Nanobody substitutions against a bacterial EthD domain-containing protein

A glutamate projects from a helix of the target, a bacterial EthD domain-containing protein, and meets the nanobody's CDR2 loop through both packing and hydrogen bonds. Nearby, helix and strand residues form a nonpolar pocket that holds a tryptophan from CDR3. All structures and effects on binding described here come from a computer model's assessment of the interface, and none has been measured.

Target sequence: MNLIVLYPQPENVEKFESDYSTHKKLLHDKMNIPMDQKPYTITKFLSGPNGKPQYFQMFTMPFNSAEELEKALSSPAMQEVAADANRISSGGAPTILIGKSS

Starting nanobody (VHH) sequence: QVQLVESGGGLVQAGDSLRLSCAASGRSDSIYAMGWFRQALGKEREFVAVIWWSSGASYYTDSVKGRFTISRDNAKNTVYLQMNSLKPEDTAVYYCARIGGENLWLLNAEKNYDYWGQGTQVTVSS

Co-folded model of the target and the binder:
Amino acid sequence: MNLIVLYPQPENVEKFESDYSTHKKLLHDKMNIPMDQKPYTITKFLSGPNGKPQYFQMFTMPFNSAEELEKALSSPAMQEVAADANRISSGGAPTILIGKSS
Amino acid sequence: QVQLVESGGGLVQAGDSLRLSCAASGRSDSIYAMGWFRQALGKEREFVAVIWWSSGASYYTDSVKGRFTISRDNAKNTVYLQMNSLKPEDTAVYYCARIGGENLWLLNAEKNYDYWGQGTQVTVSS
């Protein structure tokens, strides 16, 4: 099971990158992830010939099961991380998807 | 289509208990959460509690922790809110809601819930 967060194009890329760096530290602290581990991926979308894509960045974090994902989402720690993700996303609220990899 | 039907509201005195029920009908995805919001007169609707259907994992707003308990009965397709040690500040219309598909991460944001009940009044007198 994957938690996927899609960030729209921010109003200011430099500020978003700074805020996101702090956001990742919060994620590591709240979810007890050692700073030298990265159990998630971050994909930044490239501009094409016709300009910027709808989304600037994608965050993907795998969970072992739906149960583990639901427990994580229900924790106060993850709810704090979720609120911070909304705060830093100046281009609008992030889109949150849950999916399975094949 | 999901339909939500609430019951159990009423007038009680401070310190009393009430149990709200929300019967859900219709088909749903393999992952969903159901919860309760409340709206006091003249205020914004606020999050109270949510429970995930499959695991029973739950999350509460701080002002109700230790007093309110959310639960579900899978066989009856029903979610409950047990409200103990009620205070006048708990007076509100209580709404049952189901979380929608687009933003499952922030459980306390009402815009992420796409099915709502009619509301049931809870009045707590001093």
């Amino acid at each position: 099971m994957n938690l996927i967060v899609l960030y729209p194009q921010p109003e200011n890329v430099e500020k978003f990158e700074s805020d996101y760096s702090t956001h990742k530290k919060l994620l590591h602290d709240k979810m007890n992830i050692p700073m030298d581990q990265k159990p998630y991926t971050i994909t930044k979308f490239l501009s094409g010939p016709n300009g910027k894509p709808q989304y600037f960045q994608m965050f993907t974090m795998p969970f072992n099961s739906a149960e583990e994902l639901e427990k994580a989402l229900s924790s106060p720690a993850m709810q704090e991380v979720a609120a911070d993700a909304n705060r830093i996303s100046s281009g609008g609220a992030p889109t949150i998807l849950i999916g399975k990899s094949s | 289509q999901v339909q939500l039907v609430e019951s159990g509201g009423g007038l009680v005195q401070a310190g009393d208990s009430l149990r709200l029920s929300c019967a859900a009908s219709g088909r749903s995805d393999s992952i969903y959460a159901m919860g309760w919001f409340r709206q006091a007169l003249g205020k914004e609707r606020e999050f109270v509690a949510v429970i995930w259907w499959s695991s029973g994992a739950s999350y509460y707003t701080d002002s109700v922790k230790g007093r309110f308990t959310i639960s579900r009965d899978n066989a009856k397709n029903t979610v409950y809110l047990q409200m103990n040690s009620l205070k006048p500040e708990d007076t509100a219309v209580y709404y049952c809601a189901r979380i929608g598909g687009e933003n499952l991460w922030l459980l306390n944001a009402e815009k992420n819930y796409d099915y709502w009940g009619q509301g049931t009044q809870v009045t707590v007198s001093s």

Residues are numbered sequentially along each chain, without an antibody numbering scheme. Each mutant is made from, and compared with, the best design so far, which at first is the starting nanobody.

1. In the binder's CDR3, L104 only grazes the target's strand residues I96 and I98. What does L104D do? Result: The substitution is predicted to be damaging, and leucine stays. The mutant cannot be placed reliably on the target, so its contacts are unknown. A likely explanation is that aspartate brings a negative charge beside nonpolar side chains, which cannot replace the water it would shed.

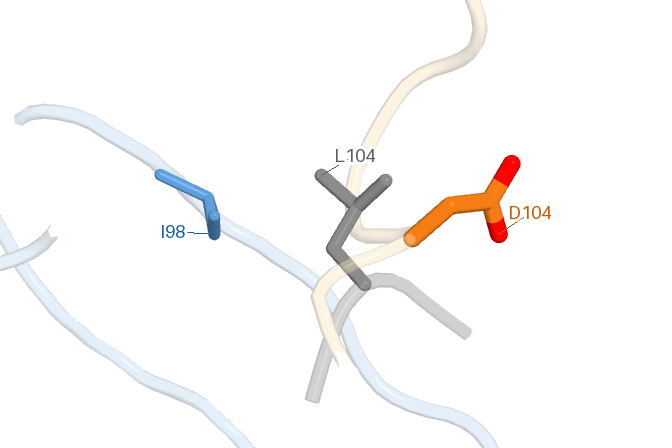
L104D is overlaid on the earlier design's pose near target I98, with the old side chain in gray, the new one in orange and the target residue in blue. Here and below, any dashes link polar atoms that lie close in one sampled model; the text goes by what most predictions agree on, which may be fewer bonds.

2. Binder L107, also in CDR3, rests against target Q79 and forms a backbone hydrogen bond to it. How does L107F fare? Result: Phenylalanine is predicted to be damaging here and is not kept. No dependable binding arrangement emerges. Both side chains are hydrophobic, so the trouble may be shape: a broad, rigid ring could push the loop away from the position its hydrogen bond requires.

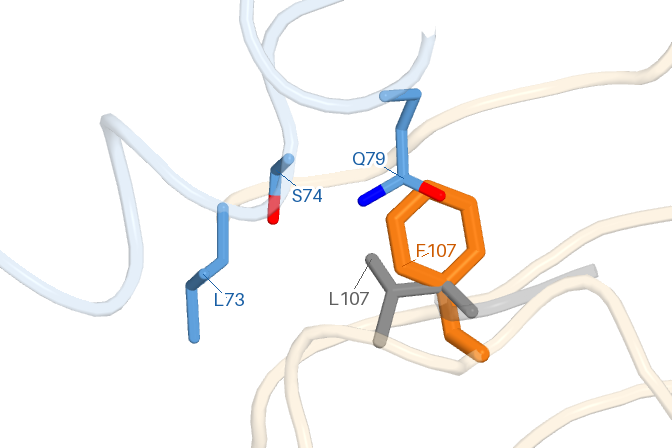
L107F is superimposed on the earlier design's pose, with target L73, S74 and Q79.

3. S58 in the binder's CDR2 makes only glancing contact with target S74. What follows from adding a methyl group through S58T? Result: The change is predicted to be tolerated, with no clear gain or loss, so serine remains. Threonine brushes S74 just as lightly, which suggests that this side chain lies too far from the target for the methyl to matter.

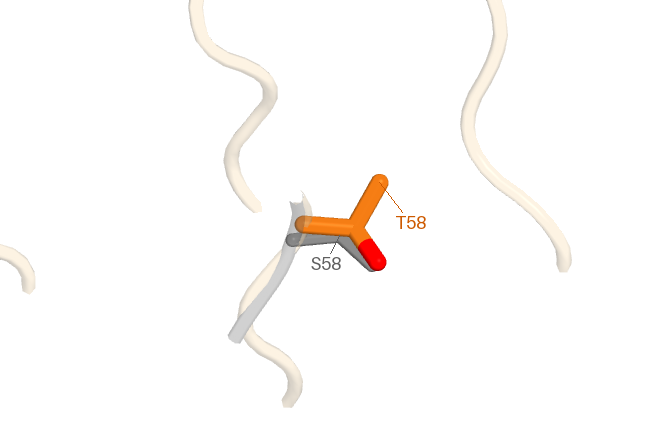
S58T is shown in close-up, with no target residue near enough to be drawn.

4. The binder's W52, in CDR2, lies against target E70 and L73 and hydrogen-bonds to S74. What is the effect of W52H? Result: This mutant is predicted to be damaging to binding, and tryptophan stays. Its placement on the target is uncertain. Histidine is aromatic, but its smaller, more polar ring probably makes a poorer cover for L73 and the carbon portion of E70.

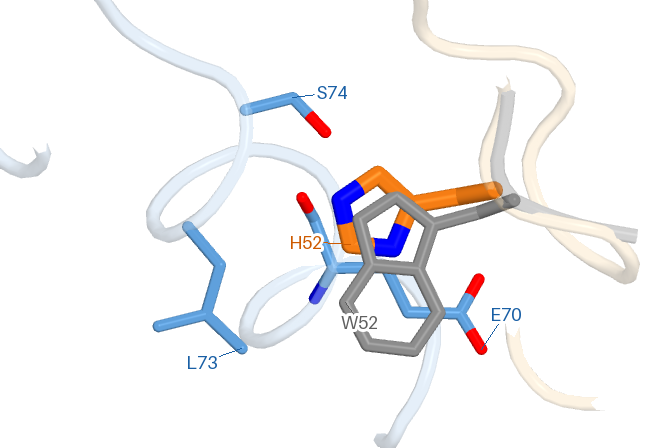
W52H is laid over the earlier design's pose beside target E70, L73 and S74.

5. L106 in the binder's CDR3 sits on the target's helical residues A82 and A83. How does L106V compare? Result: Valine is predicted to be damaging, so the design is unchanged. The model yields no trustworthy complex. Because alanines project very little, a partner has to reach toward them, and the shorter valine, branched next to the backbone, may fit them poorly.

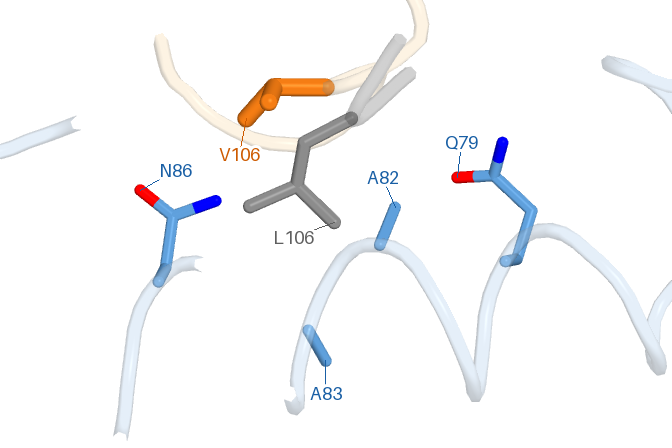
L106V is placed on the earlier design's pose, with target Q79, A82, A83 and N86.

6. Binder L104 still lies at the edge of contact with target I96 and I98. What happens with L104M? Result: Methionine is predicted to be tolerated, performing about as well as leucine, and is not carried forward. It does pack against I98, but the closer contact brings no evident benefit. Taken with the aspartate mutant, this suggests that nonpolar character matters more here than exact shape.

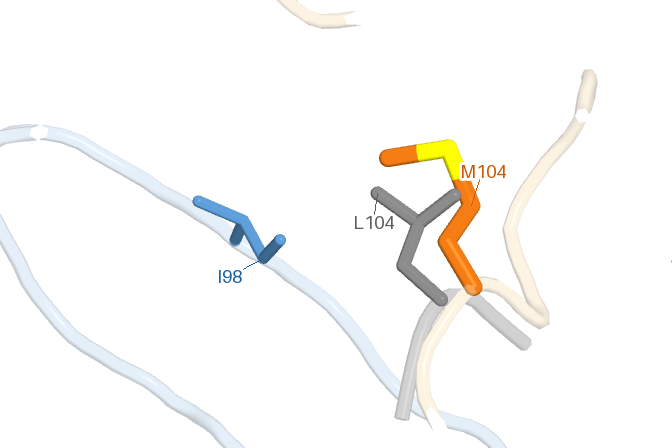
L104M is shown next to target I98.

7. In CDR2, binder S54 hydrogen-bonds to target E70. What does S54R bring? Result: The substitution is predicted to be tolerated, making little difference, and serine is retained. Arginine could in principle pair with a glutamate, but the mutant's modelled position is too uncertain to establish a salt bridge. An opposite charge near an acidic residue does not guarantee a gain.

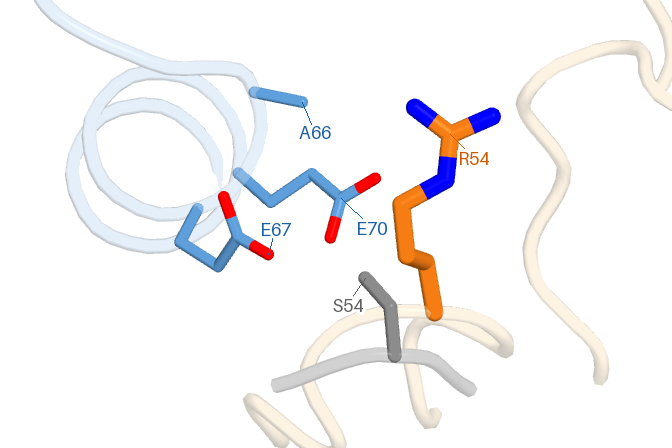
S54R is shown with target A66, E67 and E70.

8. W105 in the binder's CDR3 nestles among target L3, V5, L73, M78, V81, A82, A85 and I96, and makes a backbone hydrogen bond to Q79. What comes of W105Q? Result: The exchange is predicted to be damaging, and tryptophan keeps its place. No convincing pose is found. Glutamine is smaller and polar, so it would presumably leave much of this hydrophobic pocket empty while burying an amide.

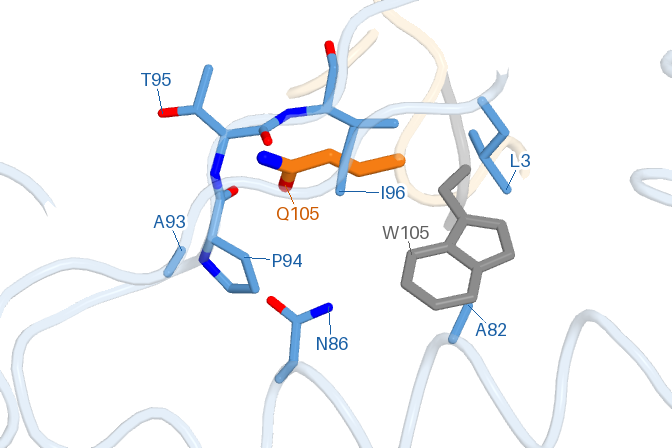
W105Q is overlaid on the earlier design's pose among target L3, A82, N86, A93, P94, T95 and I96.

9. Binder W52 combines packing against target E70 and L73 with a hydrogen bond to S74. How does W52N perform? Result: Asparagine is predicted to be damaging and is dropped. Its contacts cannot be read with confidence. An amide can form hydrogen bonds but offers little nonpolar surface, so lost packing is a plausible cause, as with histidine.

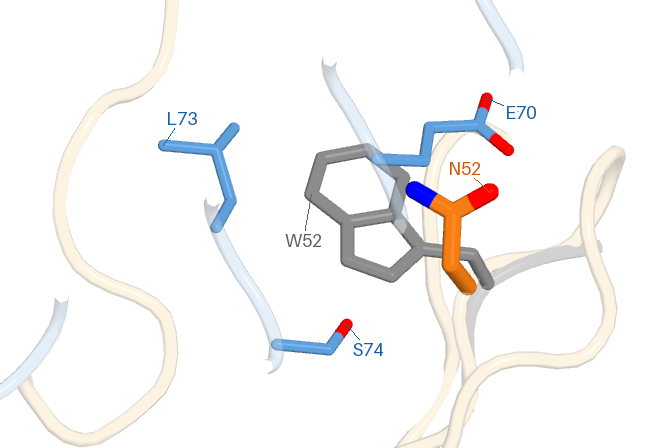
W52N is superimposed on the earlier design's pose near target E70, L73 and S74.

10. The binder's L106 contacts the small side chains of target A82 and A83. What happens when L106Y puts a ring there? Result: Tyrosine is predicted to be damaging, leaving leucine in place. The mutant has no well-defined position on the target. Since a smaller and a larger residue both do worse, this spot seems to need a particular fit, and the ring may crowd the helix.

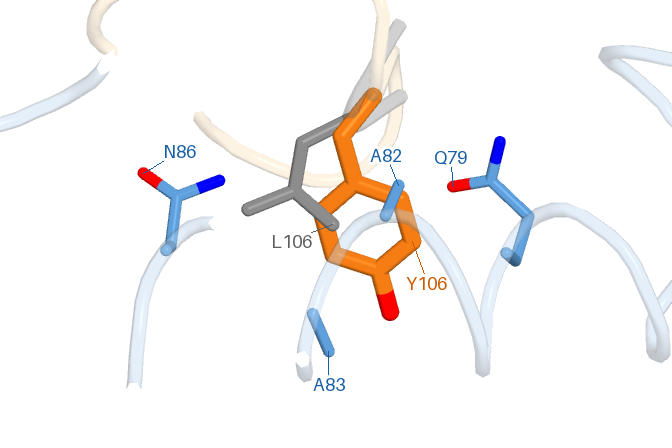
L106Y is laid over the earlier design's pose beside target Q79, A82, A83 and N86.

11. The indole of binder W52 covers target E70 and L73, and the residue hydrogen-bonds to S74. What does W52F change? Result: The substitution is predicted to be advantageous, and this mutant becomes the best design so far. F52 packs against E70, L73 and S74. The hydrogen bond to S74 disappears, as does a backbone-to-backbone bond between binder E102 and target I96. A well-fitting nonpolar ring apparently outweighs those bonds, which is consistent with the histidine and asparagine results.

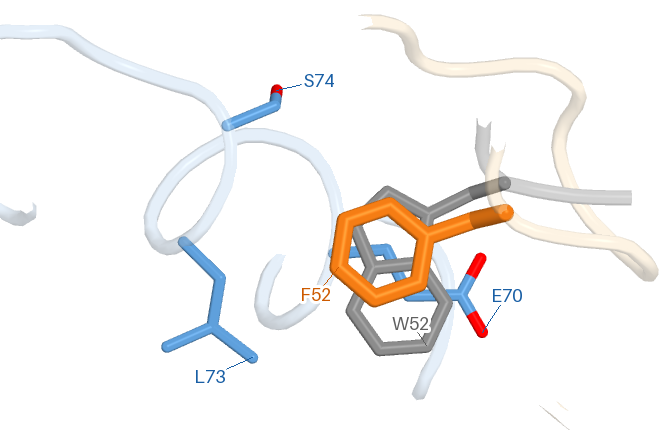
W52F is shown with target E70, L73 and S74.

12. Binder F52 now lies across target E70, L73 and S74. What is the consequence of F52K? Result: Lysine is predicted to be severely damaging, so phenylalanine stays. No reliable complex is obtained. Although E70 offers an opposite charge, any attraction probably fails to repay the loss of the flat ring and the cost of placing a charge beside L73.

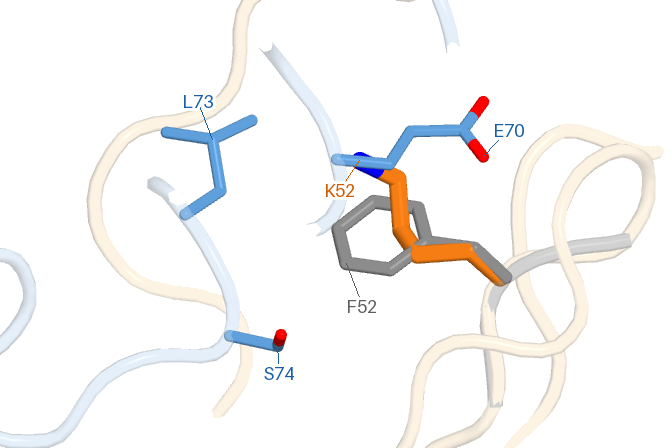
F52K is placed on the earlier design's pose, with target E70, L73 and S74.

13. S55 in the binder's CDR2 touches target E67 and E70, and hydrogen-bonds to E70 through both backbone and side chain. How does S55A fare? Result: Removing the hydroxyl is predicted to be damaging, and serine is kept. Alanine preserves the E67 contact and the backbone bond, but loses the side-chain bond and the packing with E70. Binder G56 gains a backbone hydrogen bond to E70, which seemingly cannot make up for what the hydroxyl supplies.

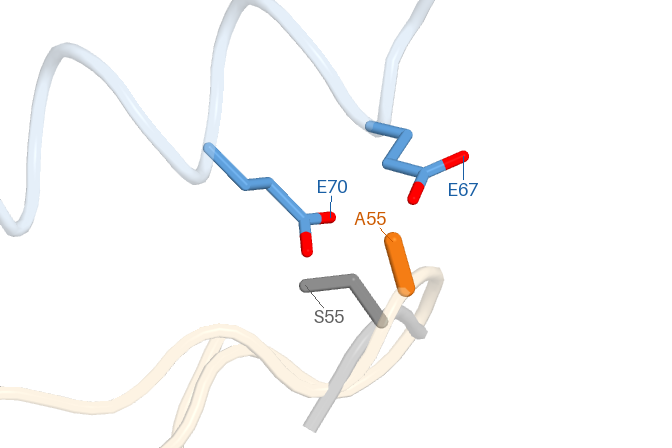
S55A is shown beside target E67 and E70.

14. Binder L107 still leans on target Q79 and makes a backbone hydrogen bond to it. What does L107F do in the design carrying F52? Result: Here it is predicted to be strongly damaging, and leucine remains. Once more the binding arrangement is unresolved. A loss in both backgrounds suggests a local mismatch between the ring and the surface around Q79.

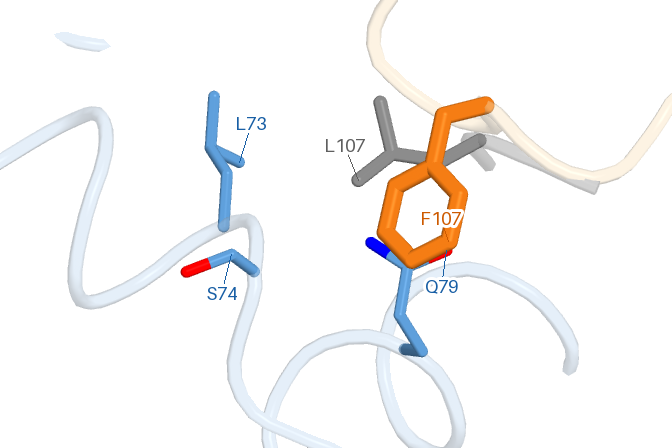
L107F is overlaid on the pose of the earlier, F52-containing design near target L73, S74 and Q79.

15. L106 of the binder covers target A82 and A83. What is the effect of its isomer, in L106I? Result: Isoleucine is predicted to be highly damaging and is not adopted. Without a credible pose, contacts cannot explain the size of the loss. Isoleucine matches leucine in bulk but, like valine, branches next to the backbone, which may alter the loop's shape or its reach toward the alanines.

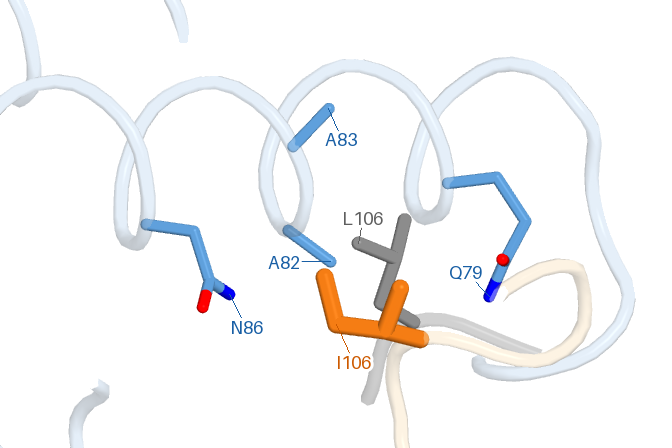
L106I is superimposed on the earlier design's pose, with target Q79, A82, A83 and N86.

16. Binder S54 meets target E70 through a hydrogen bond. What follows from S54L? Result: Leucine is predicted to be advantageous and joins F52 in the best design so far. L54 packs against E70 and makes a backbone hydrogen bond to it. Elsewhere, binder S55 gains contact with target K71, and binder L106 with target N86. Binder W105 gains a hydrogen bond to N86 while losing contact with target M78. The benefit may come from covering the glutamate's carbon chain, from a small resettling of the whole interface, or from both.

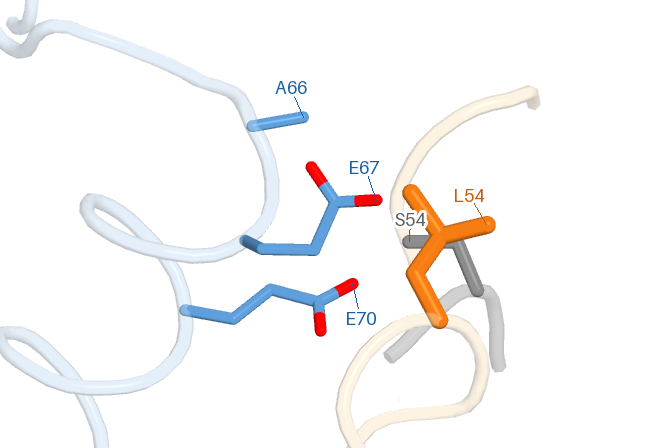
S54L is shown with target A66, E67 and E70.

17. In the best design so far, I31 of the binder's CDR1 touches target M1, A66, E70 and I98. How does I31M compare? Result: This substitution is predicted to be advantageous and is carried forward. M31 keeps A66, E70 and I98, and exchanges M1 for target L69. Binder L54 also gains contact with target E67, while binder L104 loses contact with target L73. The flexible, unbranched methionine plausibly fits better between helix and strand.

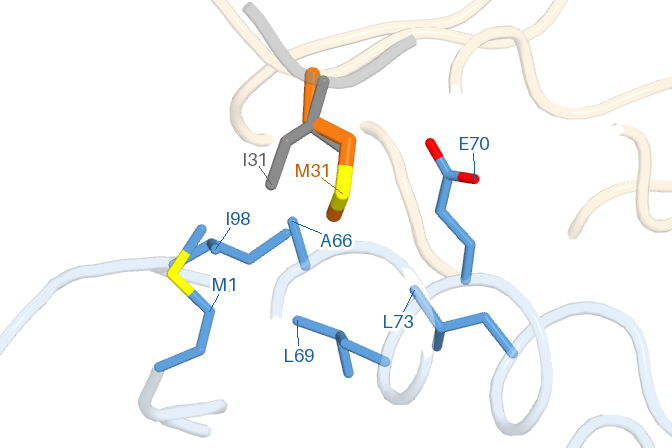
I31M is shown among target M1, A66, L69, E70, L73 and I98.

The best design overall combines I31M, W52F and S54L. Its predicted binding is far better than that of the starting nanobody, and its interface is modelled with confidence.

Final nanobody sequence: QVQLVESGGGLVQAGDSLRLSCAASGRSDSMYAMGWFRQALGKEREFVAVIFWLSGASYYTDSVKGRFTISRDNAKNTVYLQMNSLKPEDTAVYYCARIGGENLWLLNAEKNYDYWGQGTQVTVSS

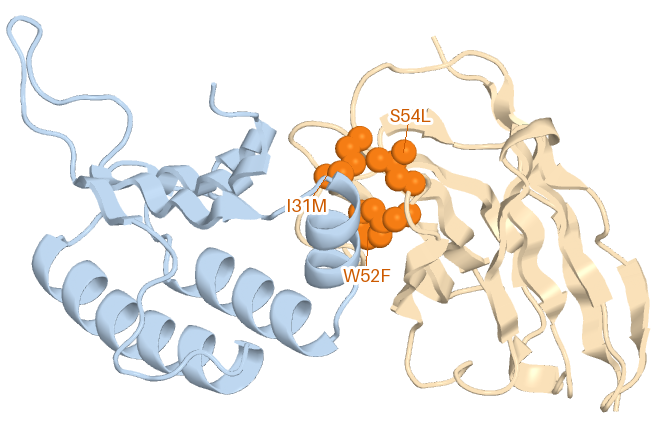
The whole final complex is shown with the target in pale blue, the binder in pale orange and the side chains changed by I31M, W52F and S54L as orange spheres.

Around the target's E70, the predictions favor nonpolar packing combined with well-placed hydrogen bonds. On the binder, that means a flexible methionine at 31 reaching target L69, a phenyl ring at 52 over target E70, L73 and S74, a leucine at 54, and a serine at 55 whose hydroxyl bonds to the glutamate. Binder A57 and Y59 extend the contact over target K71, S74, P76 and Q79, though no substitution tests them.

In CDR3, the predictions favor the large tryptophan at 105 for the pocket lined by target L3, V5, L73, A82 and I96. They also favor leucine at 106 against target A82, A83 and N86, leucine at 107 against target Q79, and a nonpolar leucine or methionine at 104 near target I98. They argue against polar or charged replacements at binder position 52, loss of the hydroxyl at 55, aspartate at 104, glutamine at 105, branching next to the backbone at 106, and bulky rings at 106 or 107.